Nanobody replacements against a Micrococcaceae primase-domain protein

This site posed a mixed chemical problem: a binder had to cover an exposed hydrophobic helix while accommodating nearby acidic side chains, which are costly to remove from water without a polar partner. The target was a DNA primase/nucleoside triphosphatase C-terminal domain-containing protein from Micrococcaceae, possibly a single domain of it, and the binder was a nanobody (VHH). All structures were modeled, and every verdict on binding was a prediction drawn from them rather than a measurement.

Target sequence: MEHEQIESFLNEAVSADPGADEGLSRDELFGLYTSWCFLNQRKPVADSVLWAKLRERQINPDHNTLAMIGPAAADYILASAPAIT

Starting nanobody: QVQLVESGGGMVQPGGSLRLSCAASGFNIEDYIMSWVRRAPGKGPEWVSVINRSGGSTSYADSVEGRFTISRDNAKNTLYLQMNSLKPEDTALYYCARLFRKGRPGALYWGQGTQVTVSS

In silico complex, binder last:
Amino acid sequence: MEHEQIESFLNEAVSADPGADEGLSRDELFGLYTSWCFLNQRKPVADSVLWAKLRERQINPDHNTLAMIGPAAADYILASAPAIT
Amino acid sequence: QVQLVESGGGMVQPGGSLRLSCAASGFNIEDYIMSWVRRAPGKGPEWVSVINRSGGSTSYADSVEGRFTISRDNAKNTLYLQMNSLKPEDTALYYCARLFRKGRPGALYWGQGTQVTVSS
Repeated sequence: MEHEQIESFLNEAVSADPGADEGLSRDELFGLYTSWCFLNQRKPVADSVLWAKLRERQINPDHNTLAMIGPAAADYILASAPAIT
Repeated sequence: QVQLVESGGGMVQPGGSLRLSCAASGFNIEDYIMSWVRRAPGKGPEWVSVINRSGGSTSYADSVEGRFTISRDNAKNTLYLQMNSLKPEDTALYYCARLFRKGRPGALYWGQGTQVTVSS
């Protein structure tokens, strides 16, 4: 349940770019994860669980090459977009 | 104070190209992930692209991938969007946004937008 949720998040919301010189911070990763949860009507787990799952996949939450993608990136960015005037 | 000013929009025929700029002041863009968003007439906002702090990693919406290129010049404190092979569907008001680091929503600061119109 939590394992499947986090696996789906990682598969849908981030991609690894091995040529990248930097990735996402913990705050960005958790914010993006929260957006993914919002879109999928899921309750987010504690951030420590997210970090544990990243480490299981040999992803360092402080030093990675992840980029945000997909509908979760869109929600993360768009949630505060200005109204059309 | 934080300010983002977009420019470079205009009218262009289908198949044409435009390059948008977003000049930032009040902060250093090198510290932030930056994004382009667009809003077509009668539609809600659509994410276009995002670029990491150094410019080395980029991501795009499916509708623009292969045609648009986001880039940044941190020394000039400016974000860019090169738009090639433009289609009428790309007609929109284009905004740049600074991603905010904590939680949802991720973007707090927005420009006022620059209009792109693709029509024959």

Numbering ran sequentially along each chain, not by an antibody scheme. Initially, binder framework residues V37, P45, W47 and W110 covered the target's A74 to P82 stretch. Among the binding loops, CDR2 met target D21, E22 and E28, while CDR3 lay against the helices. Each design was compared with the parent sequence, the best one so far, and all replacements were in the binder.

The first design combined L99I and K102S, and it ranked worse than the parent sequence. In CDR3, L99 had rested against target M68, Y76 and I77, and K102 against target D27. Losing a positive charge beside an aspartate may have hurt, but no reliable pose emerged, and the two effects could not be separated.

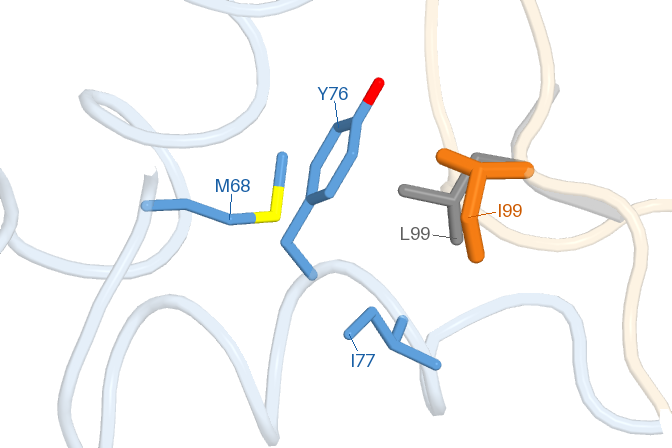
L99I is shown with target M68, Y76 and I77, with the old side chain gray, the new one orange and target residues blue. Dashes in these pictures mark polar contacts in a single prediction; the description keeps to bonds found in a majority of the models.

With R53Y, S57D, S59G and L108F, computed binding went down. Binder R53 had formed salt bridges with target E22 and E28, and binder S59 had hydrogen-bonded to the target's M68 backbone. The variant could not be placed with confidence, but removing a cation and adding an anion plausibly made CDR2 less suited to its acidic surroundings.

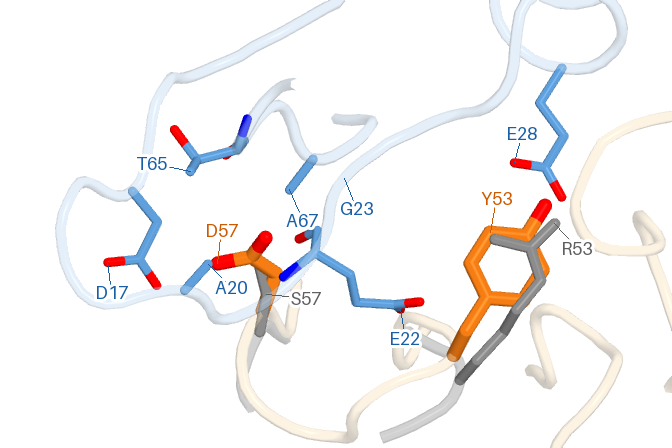
R53Y and S57D are laid onto the parent pose near target D17, E22, E28 and A67.

A design carrying R53S, S54R, G103F and A107T underperformed in silico. It gave up the same R53 salt bridges, along with the serine that had hydrogen-bonded to target D21. An arginine one position along may not have reached the same partners, although the model was too uncertain to tell.

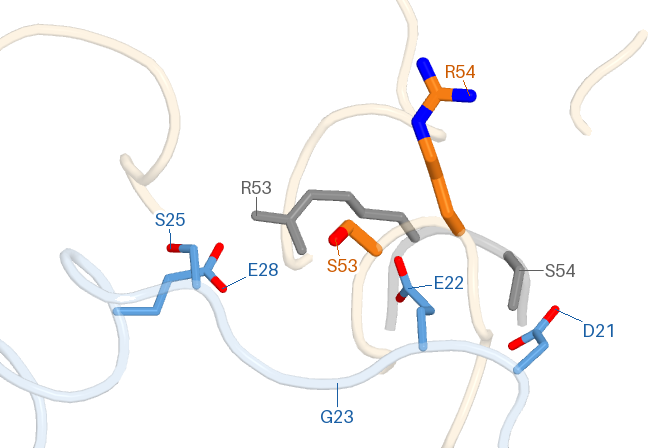
R53S and S54R are overlaid on the parent pose beside target D21, E22 and E28.

The pair I33E and G103R ranked worse. In CDR1, I33 had leaned on target E28, whereas G103 in CDR3 had only grazed the target. No dependable pose resulted, but a glutamate at binder position 33 would be expected to repel the target's glutamate.

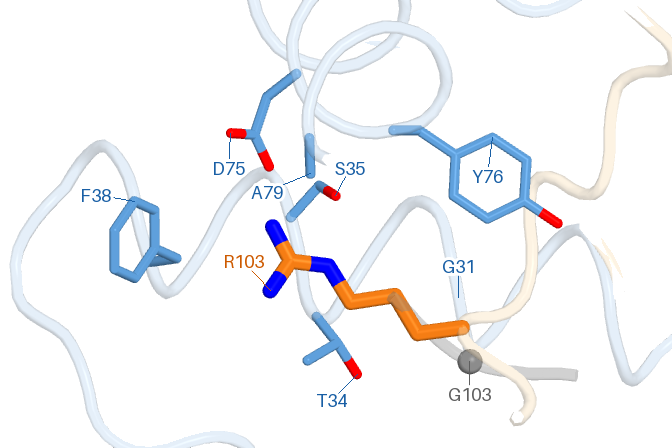
G103R is laid onto the parent pose near target T34, S35, D75 and Y76.

When S57V was paired with G103R, computed binding went up sharply. Both original residues had made only glancing contact. Now V57 sat against target D17 and A67, while R103 lay along target F30 and formed salt bridges with target D27 and D47. Binder N52 and S54 gained hydrogen bonds to target D17, although some packing was lost, including that between binder I33 and target E28. A long cation reaching carboxylates and a valine supplying nonpolar surface could both have helped. Because the preceding design also carried G103R, the difference between them lay in I33E, S57V or both. This design became the parent sequence.

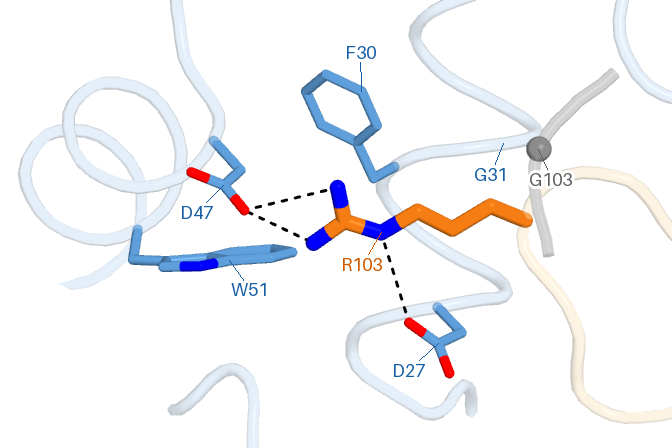
G103R is shown with target D27, F30 and D47.

Next came N52D and S59E, which ranked far worse. In the parent's CDR2, N52 had hydrogen-bonded to target D17, and S59 to the backbone of target G70. The new pose was uncertain, but charged carboxylates cannot donate hydrogen bonds, and the one at position 52 would probably have repelled target D17.

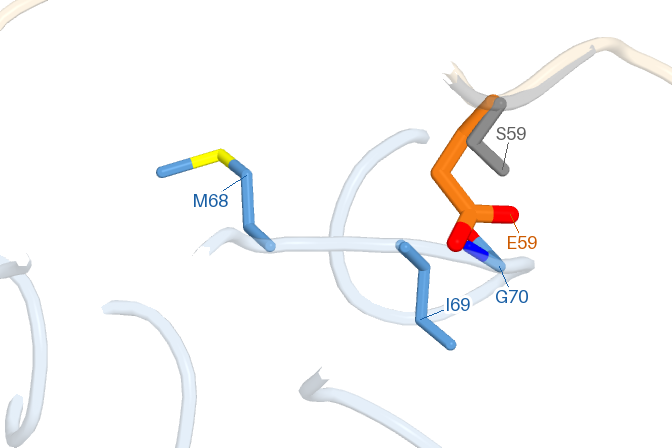
S59E is superimposed on the parent pose beside target M68, I69 and G70.

The combination of G56K, V57I, R101Y and L108P underperformed by a wide margin in silico. Binder R101 had formed a salt bridge with target E22, and binder L108 had contacted target S80. Tyrosine removed that charge, while proline removed a backbone NH and may have distorted CDR3. Without a trustworthy pose, no single cause could be assigned.

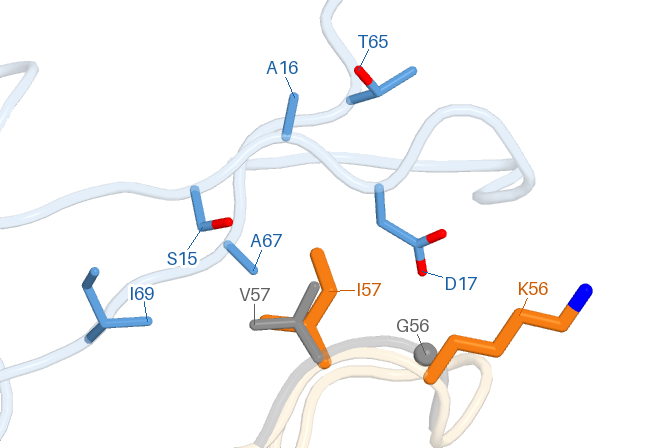
V57I and G56K are laid onto the parent pose near target D17, A67 and I69.

Computed binding fell steeply with G56D, V57S, L99G and R103S. These replacements stripped away the leucine that had met target M68, Y76 and I77, the arginine paired with target D27 and D47, and the valine against target A67. They also put an acid near target D17. Any of these could have mattered, and the variant's placement remained unresolved.

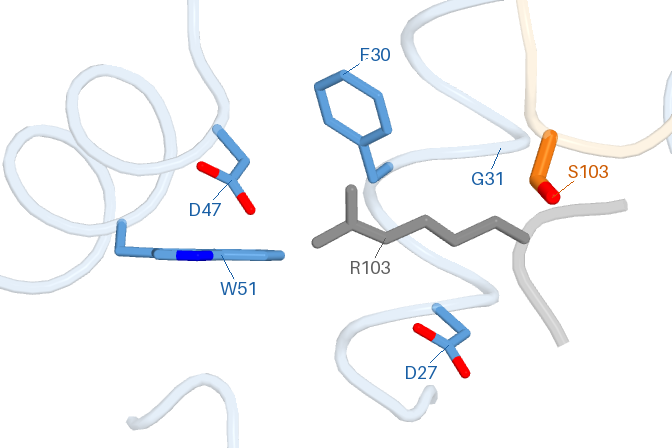
R103S appears beside target D27, F30 and D47.

N52D together with G56T ranked far worse. Binder G56 had only brushed target D17, the hydrogen-bond partner of binder N52. No pose was reliable, but a second large loss involving N52D was consistent with repulsion between the aspartates. Threonine might also have strained a turn that suited glycine.

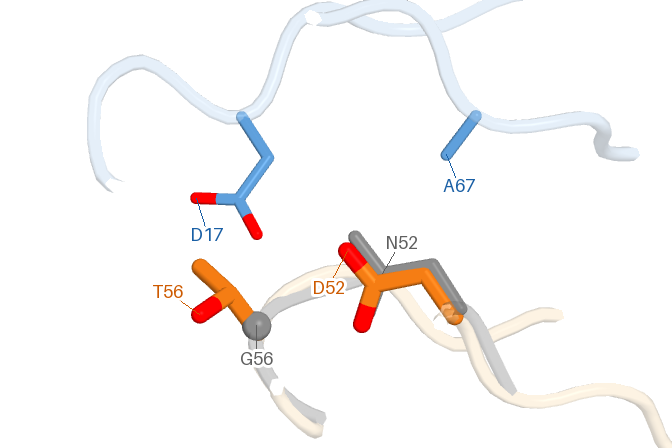
N52D and G56T are overlaid on the parent pose with target D17 and A67.

The CDR3 replacements L99I, R101G, R103K and L108S outperformed the parent sequence in silico. I99 kept contact with target Y76 and I77 but left M68. G101 traded the arginine's salt bridge for a hydrogen bond from its backbone to target Y76. K103 took different partners from the arginine, forming a salt bridge with target D75 and hydrogen bonds with target T34 and S35, and lying across target G31, Y76 and A79. S108 added hydrogen bonds to the backbone of target S80.

Smaller side chains may have let the loop settle against the helix, with lysine offering a hydrocarbon stem to the nonpolar surface and a charged tip to the polar groups. No replacement could be credited alone, and all four were carried into the new parent sequence.

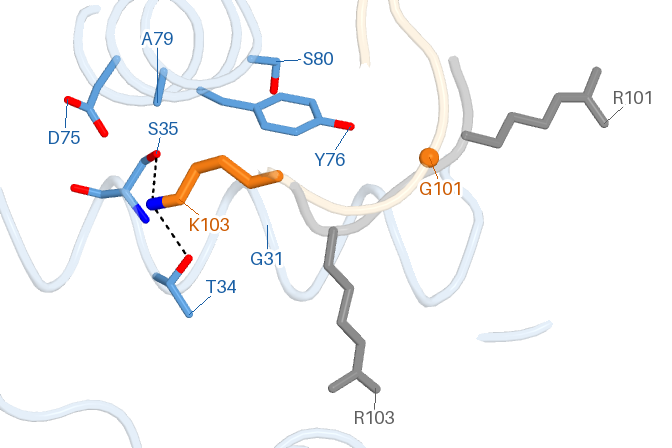
R103K and R101G are shown among target T34, S35, D75 and Y76.

Introducing V50Y and I99H sent computed binding down sharply. Both old side chains had touched target I77, and neither new one did. Y50 instead reached target A67 and M68, and H99 hydrogen-bonded to target Y76 and S80, while binder N52 and S54 lost their bonds to target D17. The new polar contacts apparently did not repay those losses and the reduced hydrophobic cover on the helix.

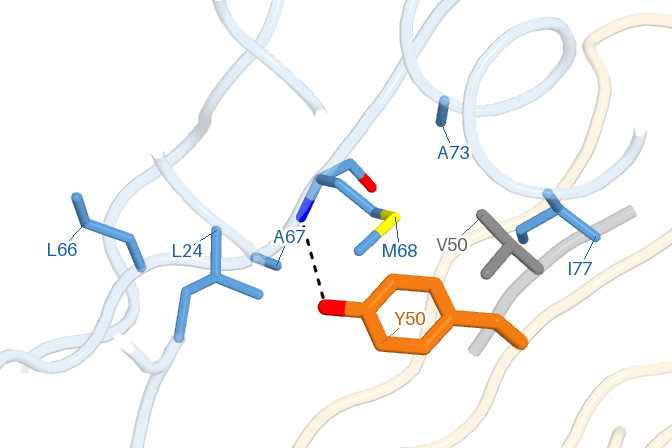
V50Y is drawn with target A67, M68 and I77.

The design with K103M and S108N ranked far worse. Methionine resembles lysine in length but lacks its charged, hydrogen-donating tip, and it lost the bonds to target T34, S35 and D75, merely skimming target G31. N108 retained only a faint contact with target S80. Two polar anchors thus disappeared together, which probably explained the decline.

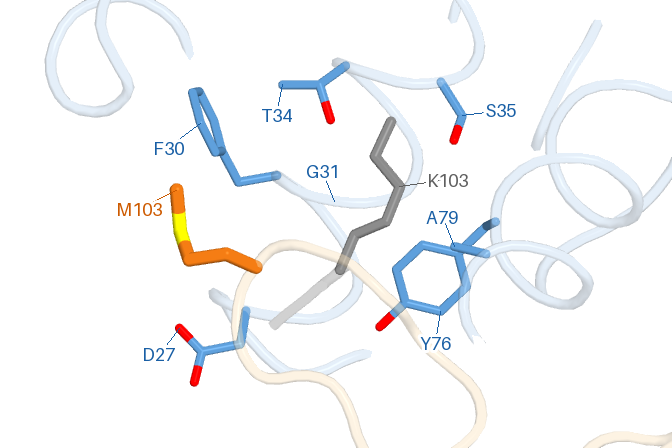
K103M is shown near target G31, T34, S35 and Y76.

Together, S35D, S54L, I99V and G101I underperformed heavily in silico. The nanobody shifted on the target, and its positions 35 and 54, formerly against target I77 and D17 respectively, had no consistent partners. V99 and I101 both lost target Y76, and binder S108 lost its main-chain pairing with target S80. A charge beside the hydrophobic helix and bulk in place of glycine were plausible causes, though the movement blurred individual effects.

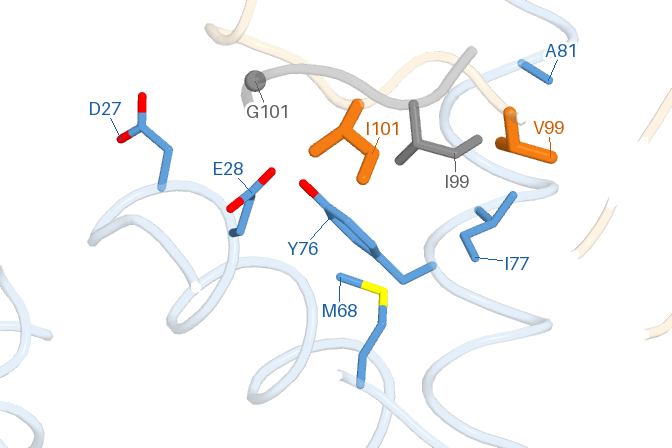
I99V and G101I appear with target E28, Y76 and I77.

For G56D, V57S, G101R and G106N, the ranking was far worse. Binder G101 had bonded through its backbone to target Y76, and binder G106 to the backbones of target S80 and A81. The contacts could not explain the result, since no pose was secure. Arginine had occupied position 101 in earlier parent sequences, so any penalty from it presumably depended on its neighbors.

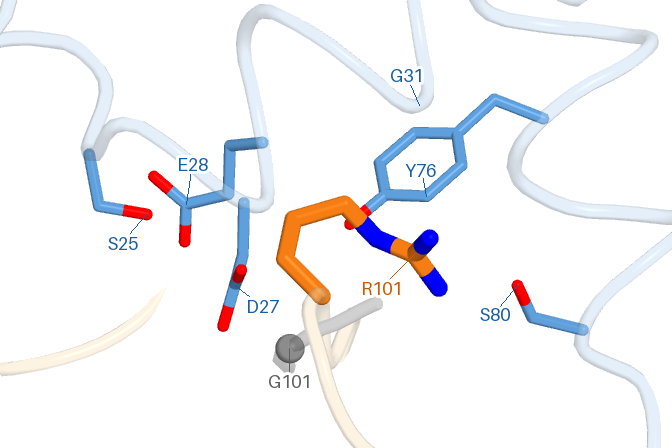
G101R is laid onto the parent pose near target D27, E28 and Y76.

R53K with G106T lowered computed binding substantially. R53 had contacted target E22, hydrogen-bonded to the target's G23 backbone and formed a salt bridge with target E28, whereas lysine made only a salt bridge with target E22. T106 lost the glycine's main-chain bonds, and binder S108 lost its own to target S80. Lysine's compact tip may have been a poor substitute for arginine's broad one, and branched threonine may have disturbed the close approach of the backbones.

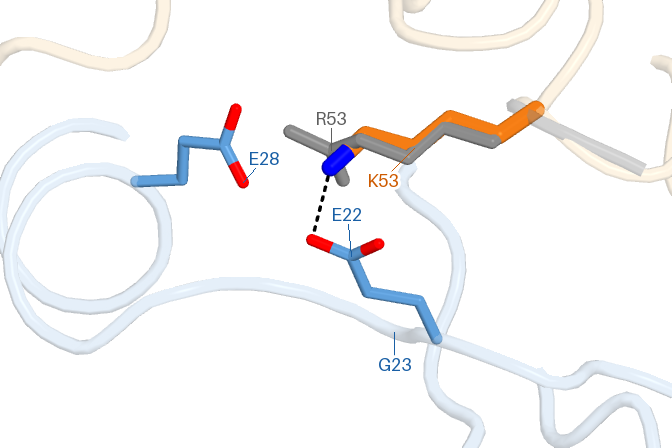
R53K is shown beside target E22, G23 and E28.

A design combining I33L and K103R ranked far worse. Binder position 33 moved from target M68 to E28. R103 returned to target D27 and D47, abandoning the lysine's network around target D75, and CDR2 lost its bonds to target D17 while gaining others to D21 and E22. Arginine had been part of an earlier large gain, so the remodeled loop may have suited lysine better, or I33L may have carried much of the cost.

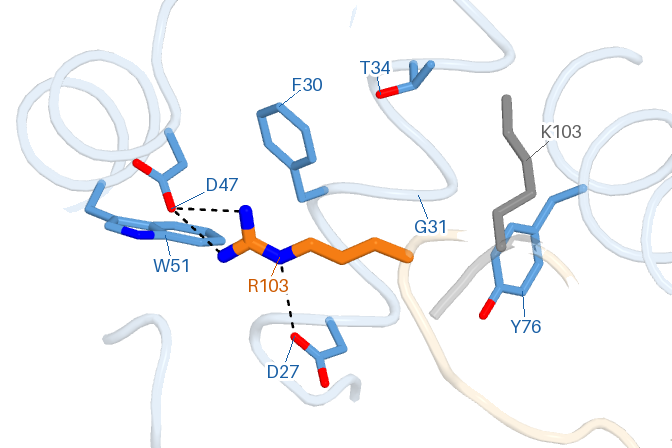
K103R is drawn among target D27, F30, T34 and D47.

Computed binding dropped greatly with S54L, I99Y, K103T and S108M. The parent's S54, K103 and S108 had made polar contacts with target D17, D75 and S80 respectively, and its I99 had fitted against target Y76 and I77. Lost bonds and crowding by tyrosine were reasonable suspects, though no credible pose was available to check them.

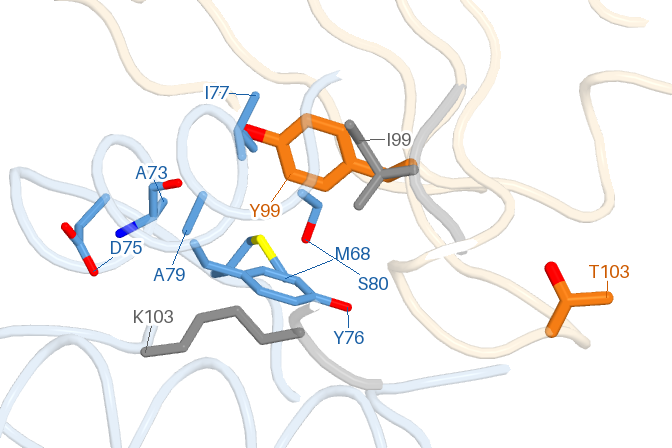
I99Y and K103T are overlaid on the parent pose near target D75, Y76 and I77.

The replacements V50I and S108Y strongly underperformed in silico. I50 kept contact with target I77 and added M68, but Y108 lost the serine's hydrogen bonds and scarcely reached target S80. That pattern suggested a ring too bulky for this position, although a cost from V50I was not excluded.

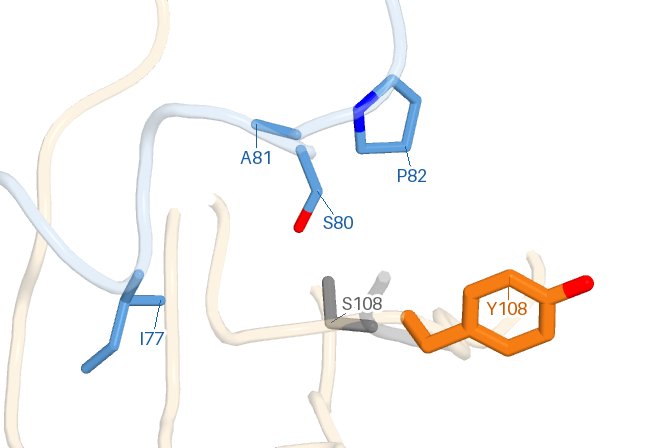
S108Y is shown with target I77, S80, A81 and P82.

The best design overall therefore carried S57V, L99I, R101G, G103K and L108S relative to the starting nanobody. It ranked far better than the start, and its interface was predicted with confidence.

Final nanobody: QVQLVESGGGMVQPGGSLRLSCAASGFNIEDYIMSWVRRAPGKGPEWVSVINRSGGVTSYADSVEGRFTISRDNAKNTLYLQMNSLKPEDTALYYCARIFGKKRPGASYWGQGTQVTVSS

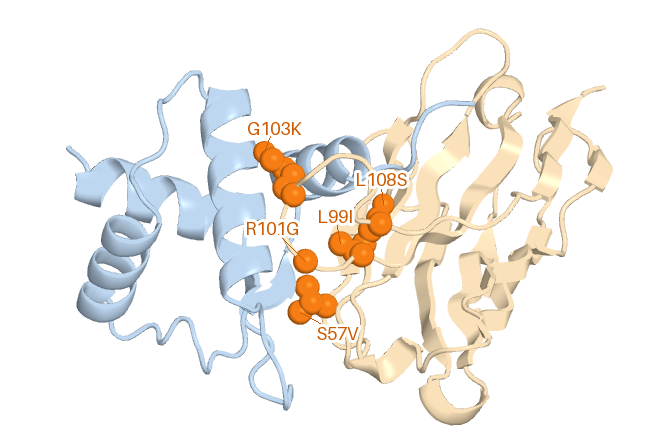
The whole final complex shows the target in pale blue and the binder in pale orange, with side chains that differ from the start as orange spheres.

The predictions favored a hydrophobic center with polar anchors on either side. Binder V37, P45, W47, V50, I99 and W110 covered the target's A74 to P82 stretch, with aliphatic side chains at 50 and 99 against target I77. In CDR2, they favored hydrogen-bond donors at 52 and 54 for target D17, arginine at 53 for target E22 and E28, and valine at 57 against target A67. In CDR3, the preferred arrangement had lysine at 103 reaching target T34, S35 and D75, with small residues (G101, G106 and S108) letting the binder backbone bond to target Y76, S80 and A81.

The predictions disfavored designs that added acids to CDR1 or CDR2, removed the positive charge at 53 or 103, or enlarged the small residues of the final CDR3. Even exchanges between lysine and arginine changed the modeled partners. Because every design altered several positions, these preferences were best supported as a combination.